Editing a nanobody against ApaG

The target is the Co2+/Mg2+ efflux protein ApaG from Flavobacteriia.

Target sequence: MTRKTINNIKISVKTNFRDDVSDVNHGSYLYNYRIVIQNLGINEIQLLRRYWKIEHLNHGASIVSGEGVVGEQPILQQNEVFAYMSGCQMIAPIGRMSGYYTFKDLVTGEVFPVEIPAFQLVYPAIMN

Starting nanobody, numbered sequentially along the chain: EVQLVESGGGLVQAGGSLRLSCVASGISDTSARKAWYRQPPGNERDWVATILGGSTYYADSVKGRFTVSRDNAKNTLYLQMNSLEPEDTATYYCWDMFNQIWGQGTLVTVSS

Backbone model:
């Protein structure tokens, strides 16, 4: 589990390799990642957008960005938590995800980024 | 070393226009993760505008009057301020969100 608190927003990430649906013999490594976001600040905030950089060891990188997460733009009051799960297909046995969410402070109107803690996606068989 | 230098401030009459510049130097800015803030005399620093990647966002008090733009070749962020009002009088600061660095500010005075 990887955690980071920035601008009173705590982000936690837990990953899970999907052995059941991966096809490693054909270079398909599937993972779930669970994101937990908690508003530790006083003001109500809304997640507006996501930006992900996805790196595949020795196979380059790609960008995924868009509005919301899992079809939602959650609004979080003080101490409120939002959690979601999503998937990522890697074409290499080692990869890395990093990026940021764009939030809006619904009291002040300010829009600001919150970095997502970078995490590795490692195929378990190479972790000996 | 990363530095931000704002310029373009000055005295302008109400209804006028100014364009502020924020020039970044050093190994700082491979993306547009920047903001403009302003501090009116005797008051706290207020958010003005944010640019994140290709998206721009504005405080309600400046929407439709202020526009953020970027010249990637010059590593410069601009704030075009139109229809200026006396309430826009402030020191304007550029903020680099990635490096968490402020510029030194440029003063804008709007006279009635």
């Amino acid at each position: 589990m990887t955690r980071k608190t920035i601008n009173n927003i705590k982000i936690s990430v837990k990953t899970n390799f999907r052995d059941d649906v991966s096809d490693v013999n054909h270079g398909s490594y599937l993972y779930n990642y669970r994101i937990v976001i908690q508003n530790l600040g006083i003001n109500e905030i809304q997640l507006l957008r996501r930006y992900w950089k996805i790196e595949h060891l020795n196979h380059g990188a790609s960008i995924v960005s868009g509005e919301g997460v899992v079809g939602e733009q959650p609004i979080l009051q003080q101490n409120e938590v939002f959690a979601y799960m999503s998937g990522c297909q890697m074409i290499a046995p080692i990869g890395r995800m990093s990026g940021y969410y764009t939030f809006k402070d619904l009291v002040t109107g300010e829009v600001f980024p919150v970095e997502i803690p970078a995490f590795q996606l490692v195929y378990p068989a190479i972790m000996n | 070393e990363v530095q931000l230098v704002e310029s373009g401030g000055g005295l302008v009459q109400a209804g006028g226009s100014l364009r502020l510049s924020c020039v970044a130097s050093g190994i700082s800015d491979t993306s547009a993760r920047k903001a403009w803030y302003r501090q009116p005399p005797g008051n706290e620093r207020d958010w003005v505008a944010t640019i994140l990647g290709g998206s721009t966002y504005y405080a309600d008090s400046v929407k439709g009057r202020f526009t953020v733009s970027r010249d990637n070749a010059k590593n410069t962020l601009y704030l075009q301020m139109n229809s200026l009002e006396p309430e826009d009088t402030a020191t304007y600061y550029c903020w680099d969100m990635f490096n968490q660095i402020w510029g030194q500010g440029t003063l804008v005075t709007v006279s009635s």

All structures and changes in binding described here are computed, and none has been checked by experiment.

1. What happens when the binder's CDR2 takes Thr50 to Val, Leu52 to Gly and Tyr57 to Asp? Prediction: binding is sharply reduced, and the starting design remains the incumbent. Originally, Thr50 hydrogen-bonds to the backbone of target Val111, Leu52 rests against target Thr102 and Pro113, and Tyr57 touches Val111. The variant has no reliable pose, plausibly because it gives up a hydroxyl and two hydrophobic side chains at once.

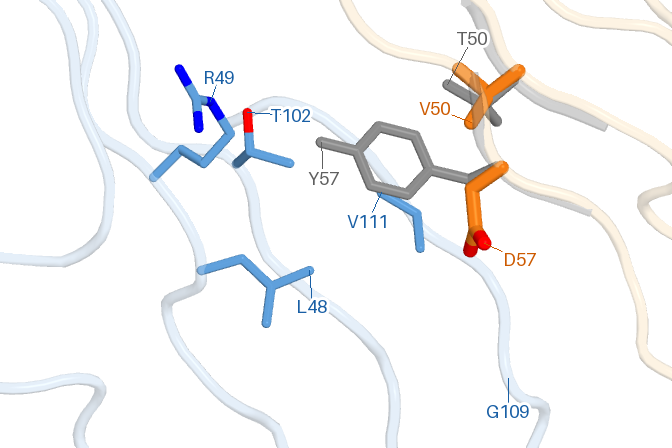
Tyr57 to Asp and Thr50 to Val, overlaid on the earlier pose near target Thr102 and Val111, with old side chains gray, new ones orange and target residues blue. Dashes in these pictures mark polar contacts in a single prediction; the description keeps to bonds found in a majority of the models.

2. How do Ser55 to Asn in CDR2 and Met97 to Ile in CDR3 fare? Prediction: the pair is expected to help, and becomes the incumbent. Position 55 still only grazes target Arg49, and position 97 still meets target Pro113. The stiffer, branched Ile may suit the proline ring, but neither edit is tested alone.

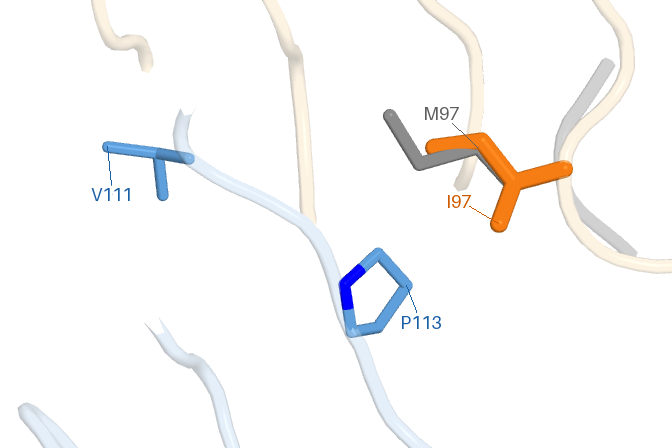
Met97 to Ile beside target Val111 and Pro113.

3. Does Gly54 to Ser in CDR2 matter? Prediction: binding is improved, and the edit is kept. Neither residue makes a lasting target contact, although binder Arg33 regains its hold on target Tyr100. Ser may act indirectly by restricting the loop's flexibility.

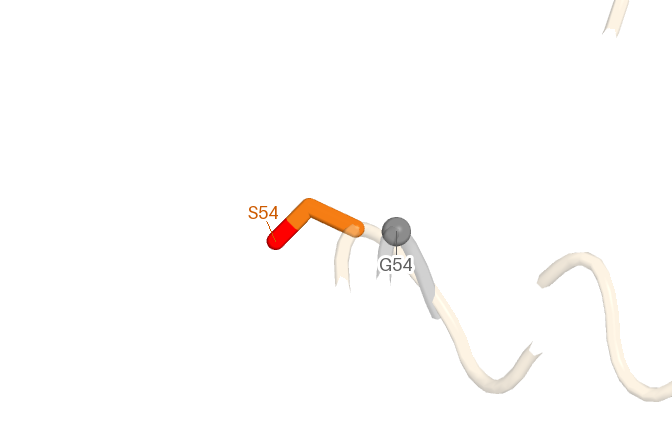
Gly54 to Ser, with no target residue close enough to draw.

4. What about Arg33 to Tyr in CDR1, with Asn55 to Gln and Tyr57 to Arg? Prediction: these are expected to hurt badly, so the incumbent stays. The old residues lie against target Tyr100, Arg49, and Thr102 plus Val111, respectively. With no dependable pose for the variant, the contacts cannot say which edit is responsible.

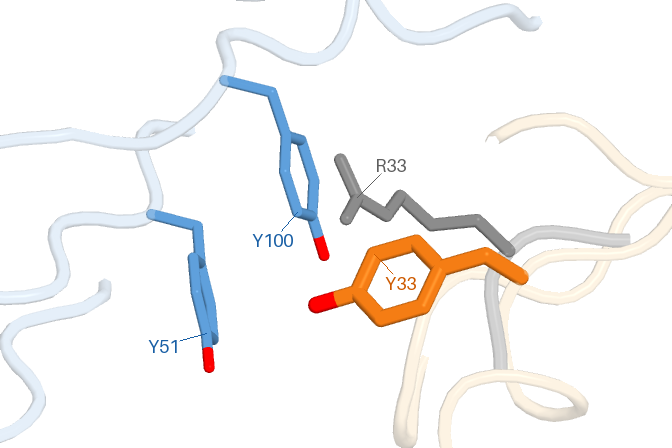
Arg33 to Tyr, overlaid on the earlier pose near target Tyr51 and Tyr100.

5. What comes of Ser31 to Val, Asn55 to Asp and Phe98 to Trp? Prediction: binding is essentially unchanged, and the edits are not kept. Val31 in CDR1 newly brushes target Tyr51 and Tyr100, and Asp55 forms a salt bridge with target Arg49. In CDR3, Trp98 spans target Tyr100, Pro113 and Glu115, where Phe only skimmed Glu115. The richer contacts do not explain the flat result.

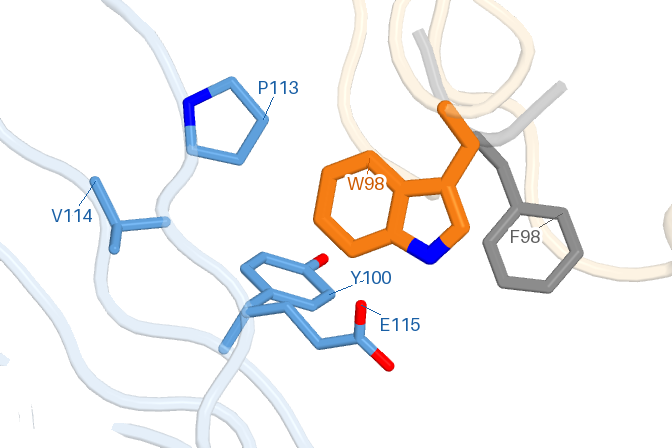
Phe98 to Trp among target Tyr100, Pro113 and Glu115.

6. How does the binder respond to Gly53 to Ala, Tyr57 to Arg and Ile97 to Lys? Prediction: binding falls steeply, leaving the incumbent in place. Gly53 lies at the edge of target Tyr100, while Tyr57 and Ile97 cover uncharged spots at target Thr102, Val111 and Pro113. Positive charges probably suit those spots poorly, though the variant gives no trustworthy pose to inspect.

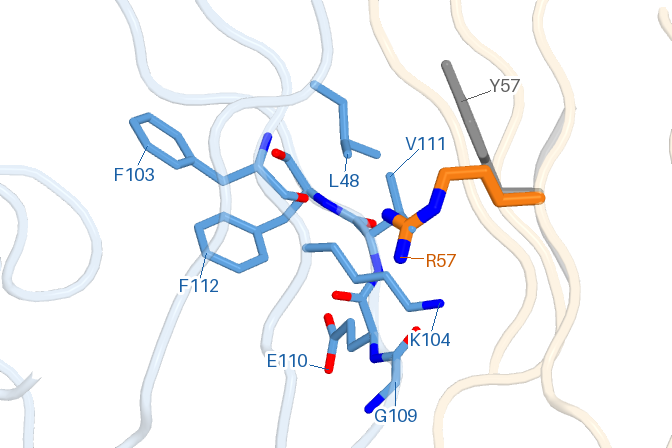
Tyr57 to Arg, overlaid on the earlier pose near target Lys104, Glu110 and Val111.

7. What if CDR3 takes Trp95 to Phe and Phe98 to Trp? Prediction: the swap is expected to hurt greatly, and is dropped. Trp95 has no stable target contact and Phe98 only a faint one with target Glu115, so the contacts do not explain why the modelled pose becomes uncertain.

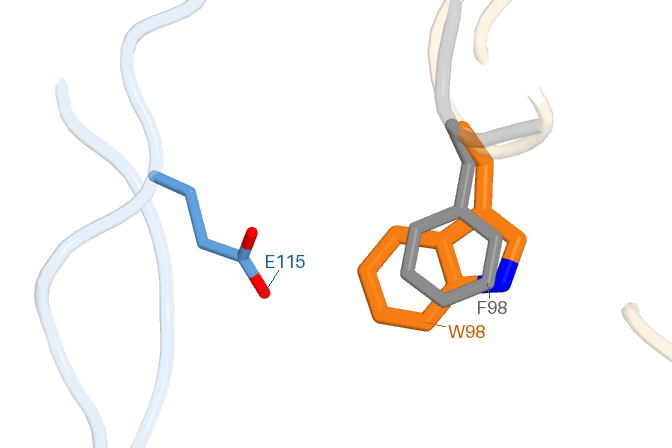
Phe98 to Trp, overlaid on the earlier pose near target Glu115.

8. What does Tyr57 to Lys do alone? Prediction: binding is greatly reduced, and Tyr stays. No convincing pose emerges. A flexible, charged chain is probably a poor substitute for the flat ring covering target Thr102 and Val111.

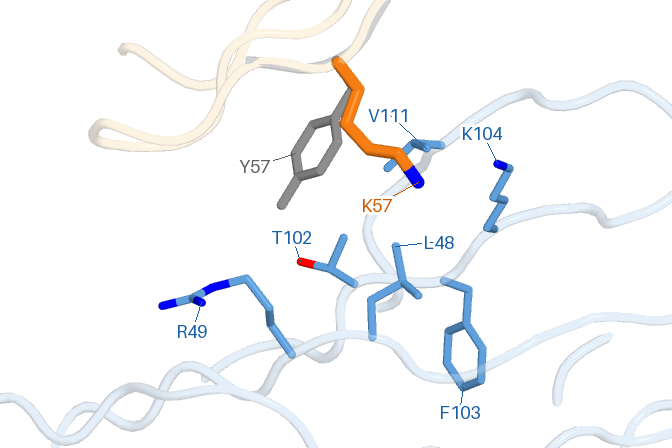
Tyr57 to Lys, overlaid on the earlier pose near target Arg49, Thr102 and Val111.

9. Where do Arg33 to Phe, Asn55 to Asp and Thr56 to Ile lead? Prediction: binding is improved, and all three enter the incumbent. Phe33 takes over the contact with target Tyr100, plausibly a good aromatic match. Asp55 touches target Arg49 more lightly than Asn did, and position 56 still makes no regular contact. Elsewhere, binder Thr50 and Phe98 settle against target Val111 and Glu115, respectively. The credit belongs to the set.

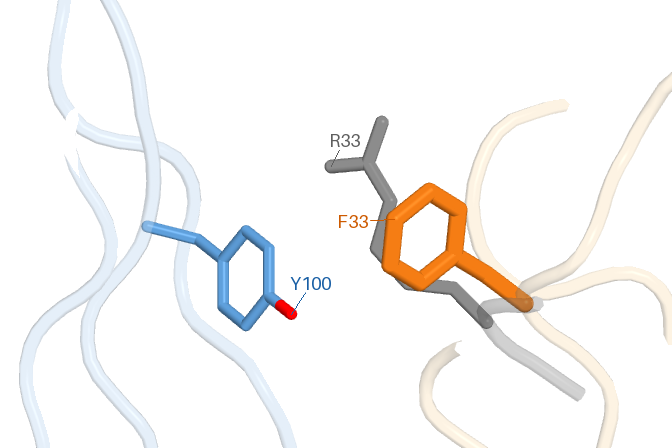
Arg33 to Phe beside target Tyr100.

10. And Thr50 to Val on its own? Prediction: this is expected to hurt severely, so Thr is retained. Thr50 both nestles against target Val111 and hydrogen-bonds to its backbone. Val has nearly the same shape but no hydroxyl, so the loss of a reliable pose suggests that this bond is an anchor.

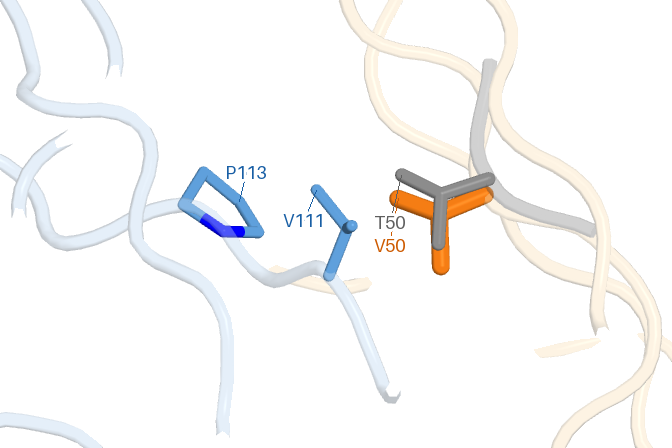
Thr50 to Val near target Val111 and Pro113.

11. What follows from Trp95 to Phe, Phe98 to Trp and Gln100 to Asp, all in the binder's CDR3? Prediction: the trio is expected to help, and is carried forward. Trp98 extends the Phe contact with target Glu115 to target Tyr100 and Pro113, and binder Leu52 also reaches Tyr100. Binder positions 95 and 100 have no consistent contact before or after. The first two edits fared badly in variant 7, so their effect seems to depend on Asp100, the edits from variant 9, or both.

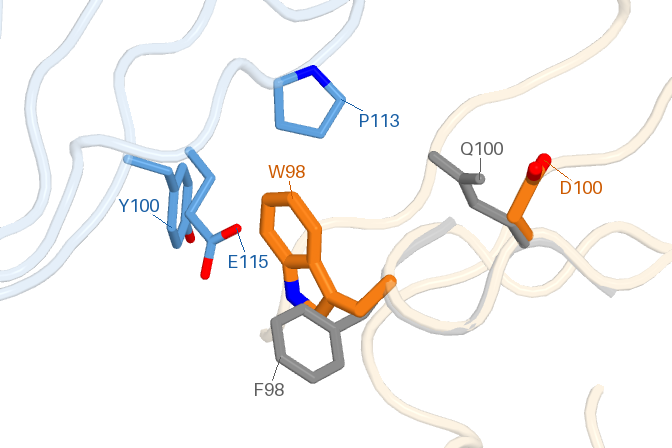
Phe98 to Trp and Gln100 to Asp, with target Tyr100, Pro113 and Glu115.

12. What is the effect of Tyr57 to His? Prediction: binding is reduced, and the incumbent stands. His keeps target Val111 but loses Thr102. Binder Leu52 also lets go of target Tyr100 and Thr102, and the salt bridge that binder Asp55 makes with target Arg49 in the incumbent disappears. The smaller, more polar ring seems to support its CDR2 neighbors less well.

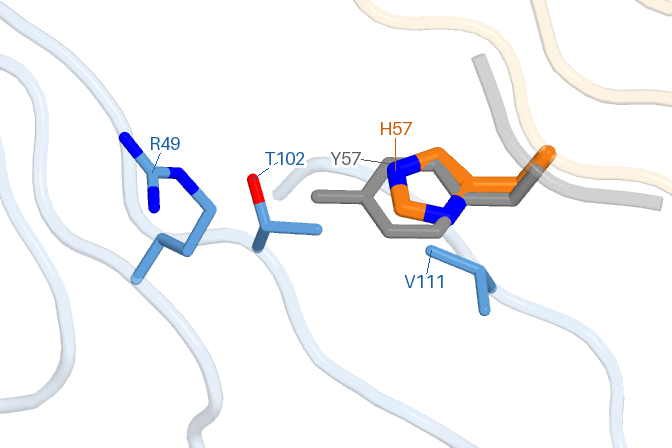
Tyr57 to His near target Arg49, Thr102 and Val111.

13. How about Asp55 to Val with Ile97 to Leu? Prediction: binding drops markedly, and neither edit is kept. Val cannot form the salt bridge and loses touch with target Arg49. Leu97 still meets target Pro113, while binder Leu52 loses target Tyr100. The missing charge pair is a likely cause, though Leu may contribute.

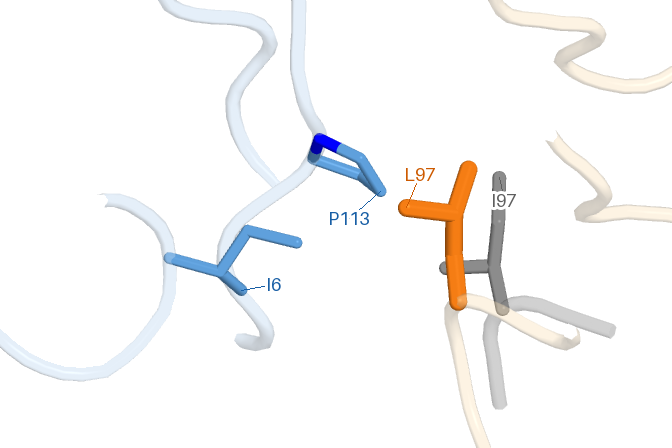
Ile97 to Leu near target Ile6 and Pro113.

14. What does Leu52 to Tyr bring? Prediction: it is expected to hurt substantially, and Leu stays. Leu52 fits among target Tyr100, Thr102 and Pro113. The variant has no credible pose, perhaps because the longer, rigid ring crowds that space.

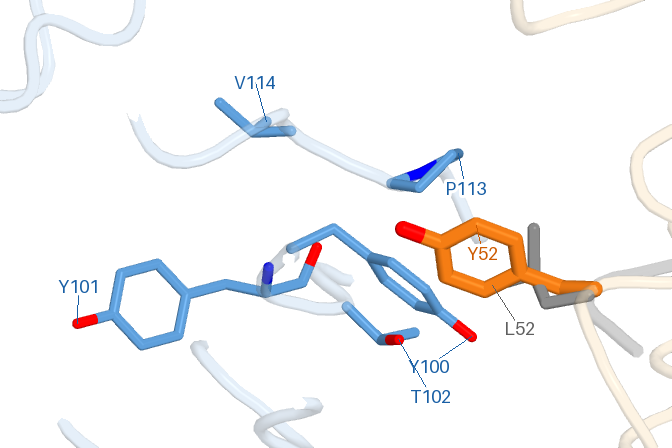
Leu52 to Tyr, overlaid on the earlier pose among target Tyr100, Thr102 and Pro113.

15. How do Tyr57 to Leu and Ile97 to Val compare with the incumbent? Prediction: binding is strongly reduced, so both are discarded. The replacements are hydrophobic but smaller, and may cover too little of target Thr102, Val111 and Pro113. The pose is too uncertain to separate their effects.

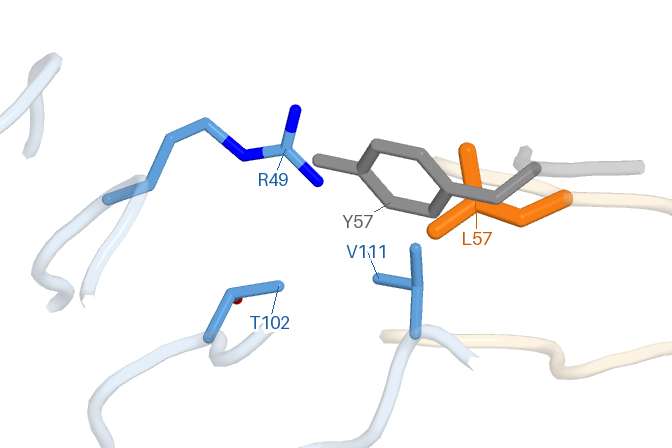
Tyr57 to Leu near target Arg49, Thr102 and Val111.

16. What happens with Tyr57 to Phe? Prediction: binding is about the same, and the incumbent keeps Tyr. Phe preserves the contacts with target Thr102 and Val111, which suggests that the six-membered ring does the work and the hydroxyl is dispensable.

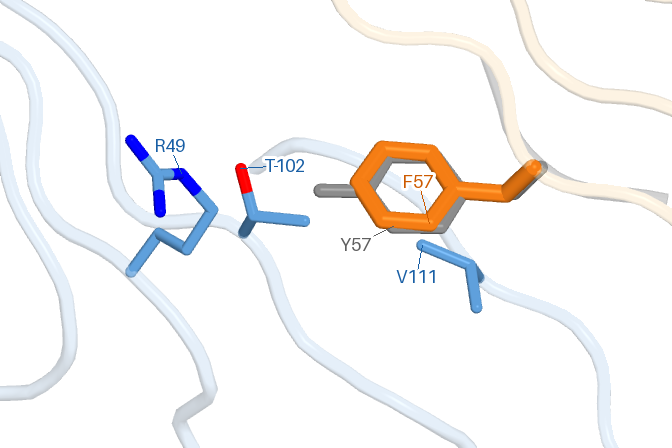
Tyr57 to Phe near target Arg49, Thr102 and Val111.

17. What results from Asp55 to Arg, Tyr57 to Arg and Trp98 to Phe? Prediction: together they are expected to hurt badly, and the incumbent holds. No dependable pose is found. Arg55 would face the like charge of target Arg49, Arg57 removes the ring over target Thr102 and Val111, and Phe98 offers less surface to target Tyr100, Pro113 and Glu115. Any of these could contribute.

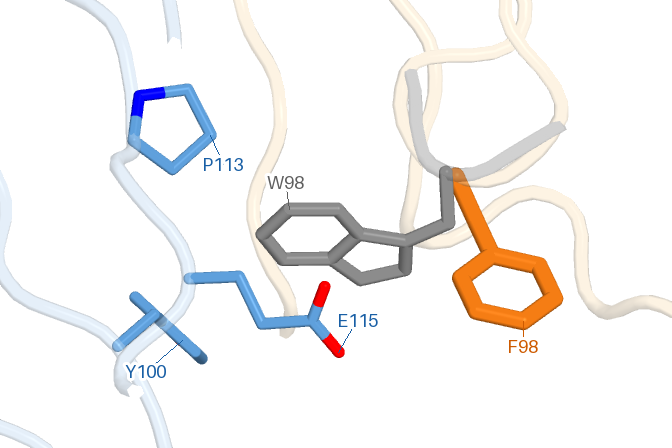
Trp98 to Phe, overlaid on the earlier pose near target Tyr100, Pro113 and Glu115.

The best design is variant 11, which includes the edits from variants 2, 3 and 9. Its interface is modelled with confidence, and its predicted binding is far better than the starting design's.

Final sequence: EVQLVESGGGLVQAGGSLRLSCVASGISDTSAFKAWYRQPPGNERDWVATILGSDIYYADSVKGRFTVSRDNAKNTLYLQMNSLEPEDTATYYCFDIWNDIWGQGTLVTVSS

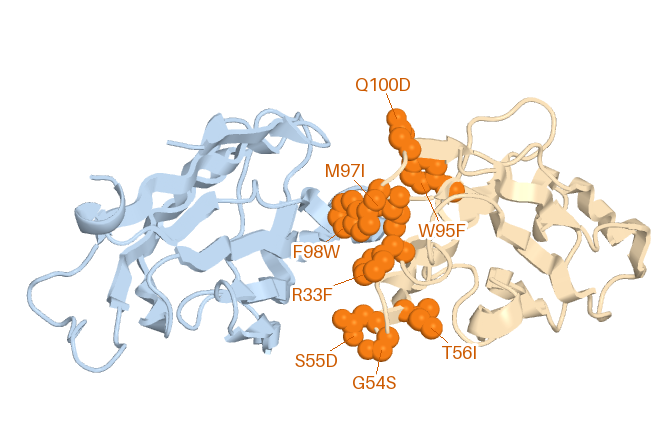
The final complex, with the target pale blue, the binder pale orange and side chains that differ from the start as orange spheres.

What does this target want? The predictions favor hydrophobic cover over its exposed strands, held by a few polar links. The clearest preferences are in the binder's CDR2: Thr50 to hydrogen-bond to the backbone of target Val111, Leu52 among target Tyr100, Thr102 and Pro113, and Tyr or Phe at 57 over Thr102 and Val111. Ser54 appears to help indirectly.

With less certainty, since they arrived in groups, the predictions also favor binder Phe33 against target Tyr100, Asp55 opposite target Arg49, Ile97 on target Pro113, and Trp98 across Tyr100, Pro113 and Glu115. The framework residues, never edited, complete the interface: Tyr37 hydrogen-bonds to target Glu110, and Trp47 lies along target Gly109 to Val111.

The computed results argue against removing the hydroxyl at binder position 50, putting a bulky ring at 52, or placing a charge or His at 57. Giving up the acid at 55 also looks risky. Extra contacts alone do not guarantee a predicted gain, and the same CDR3 edits can fare very differently depending on the residues around them.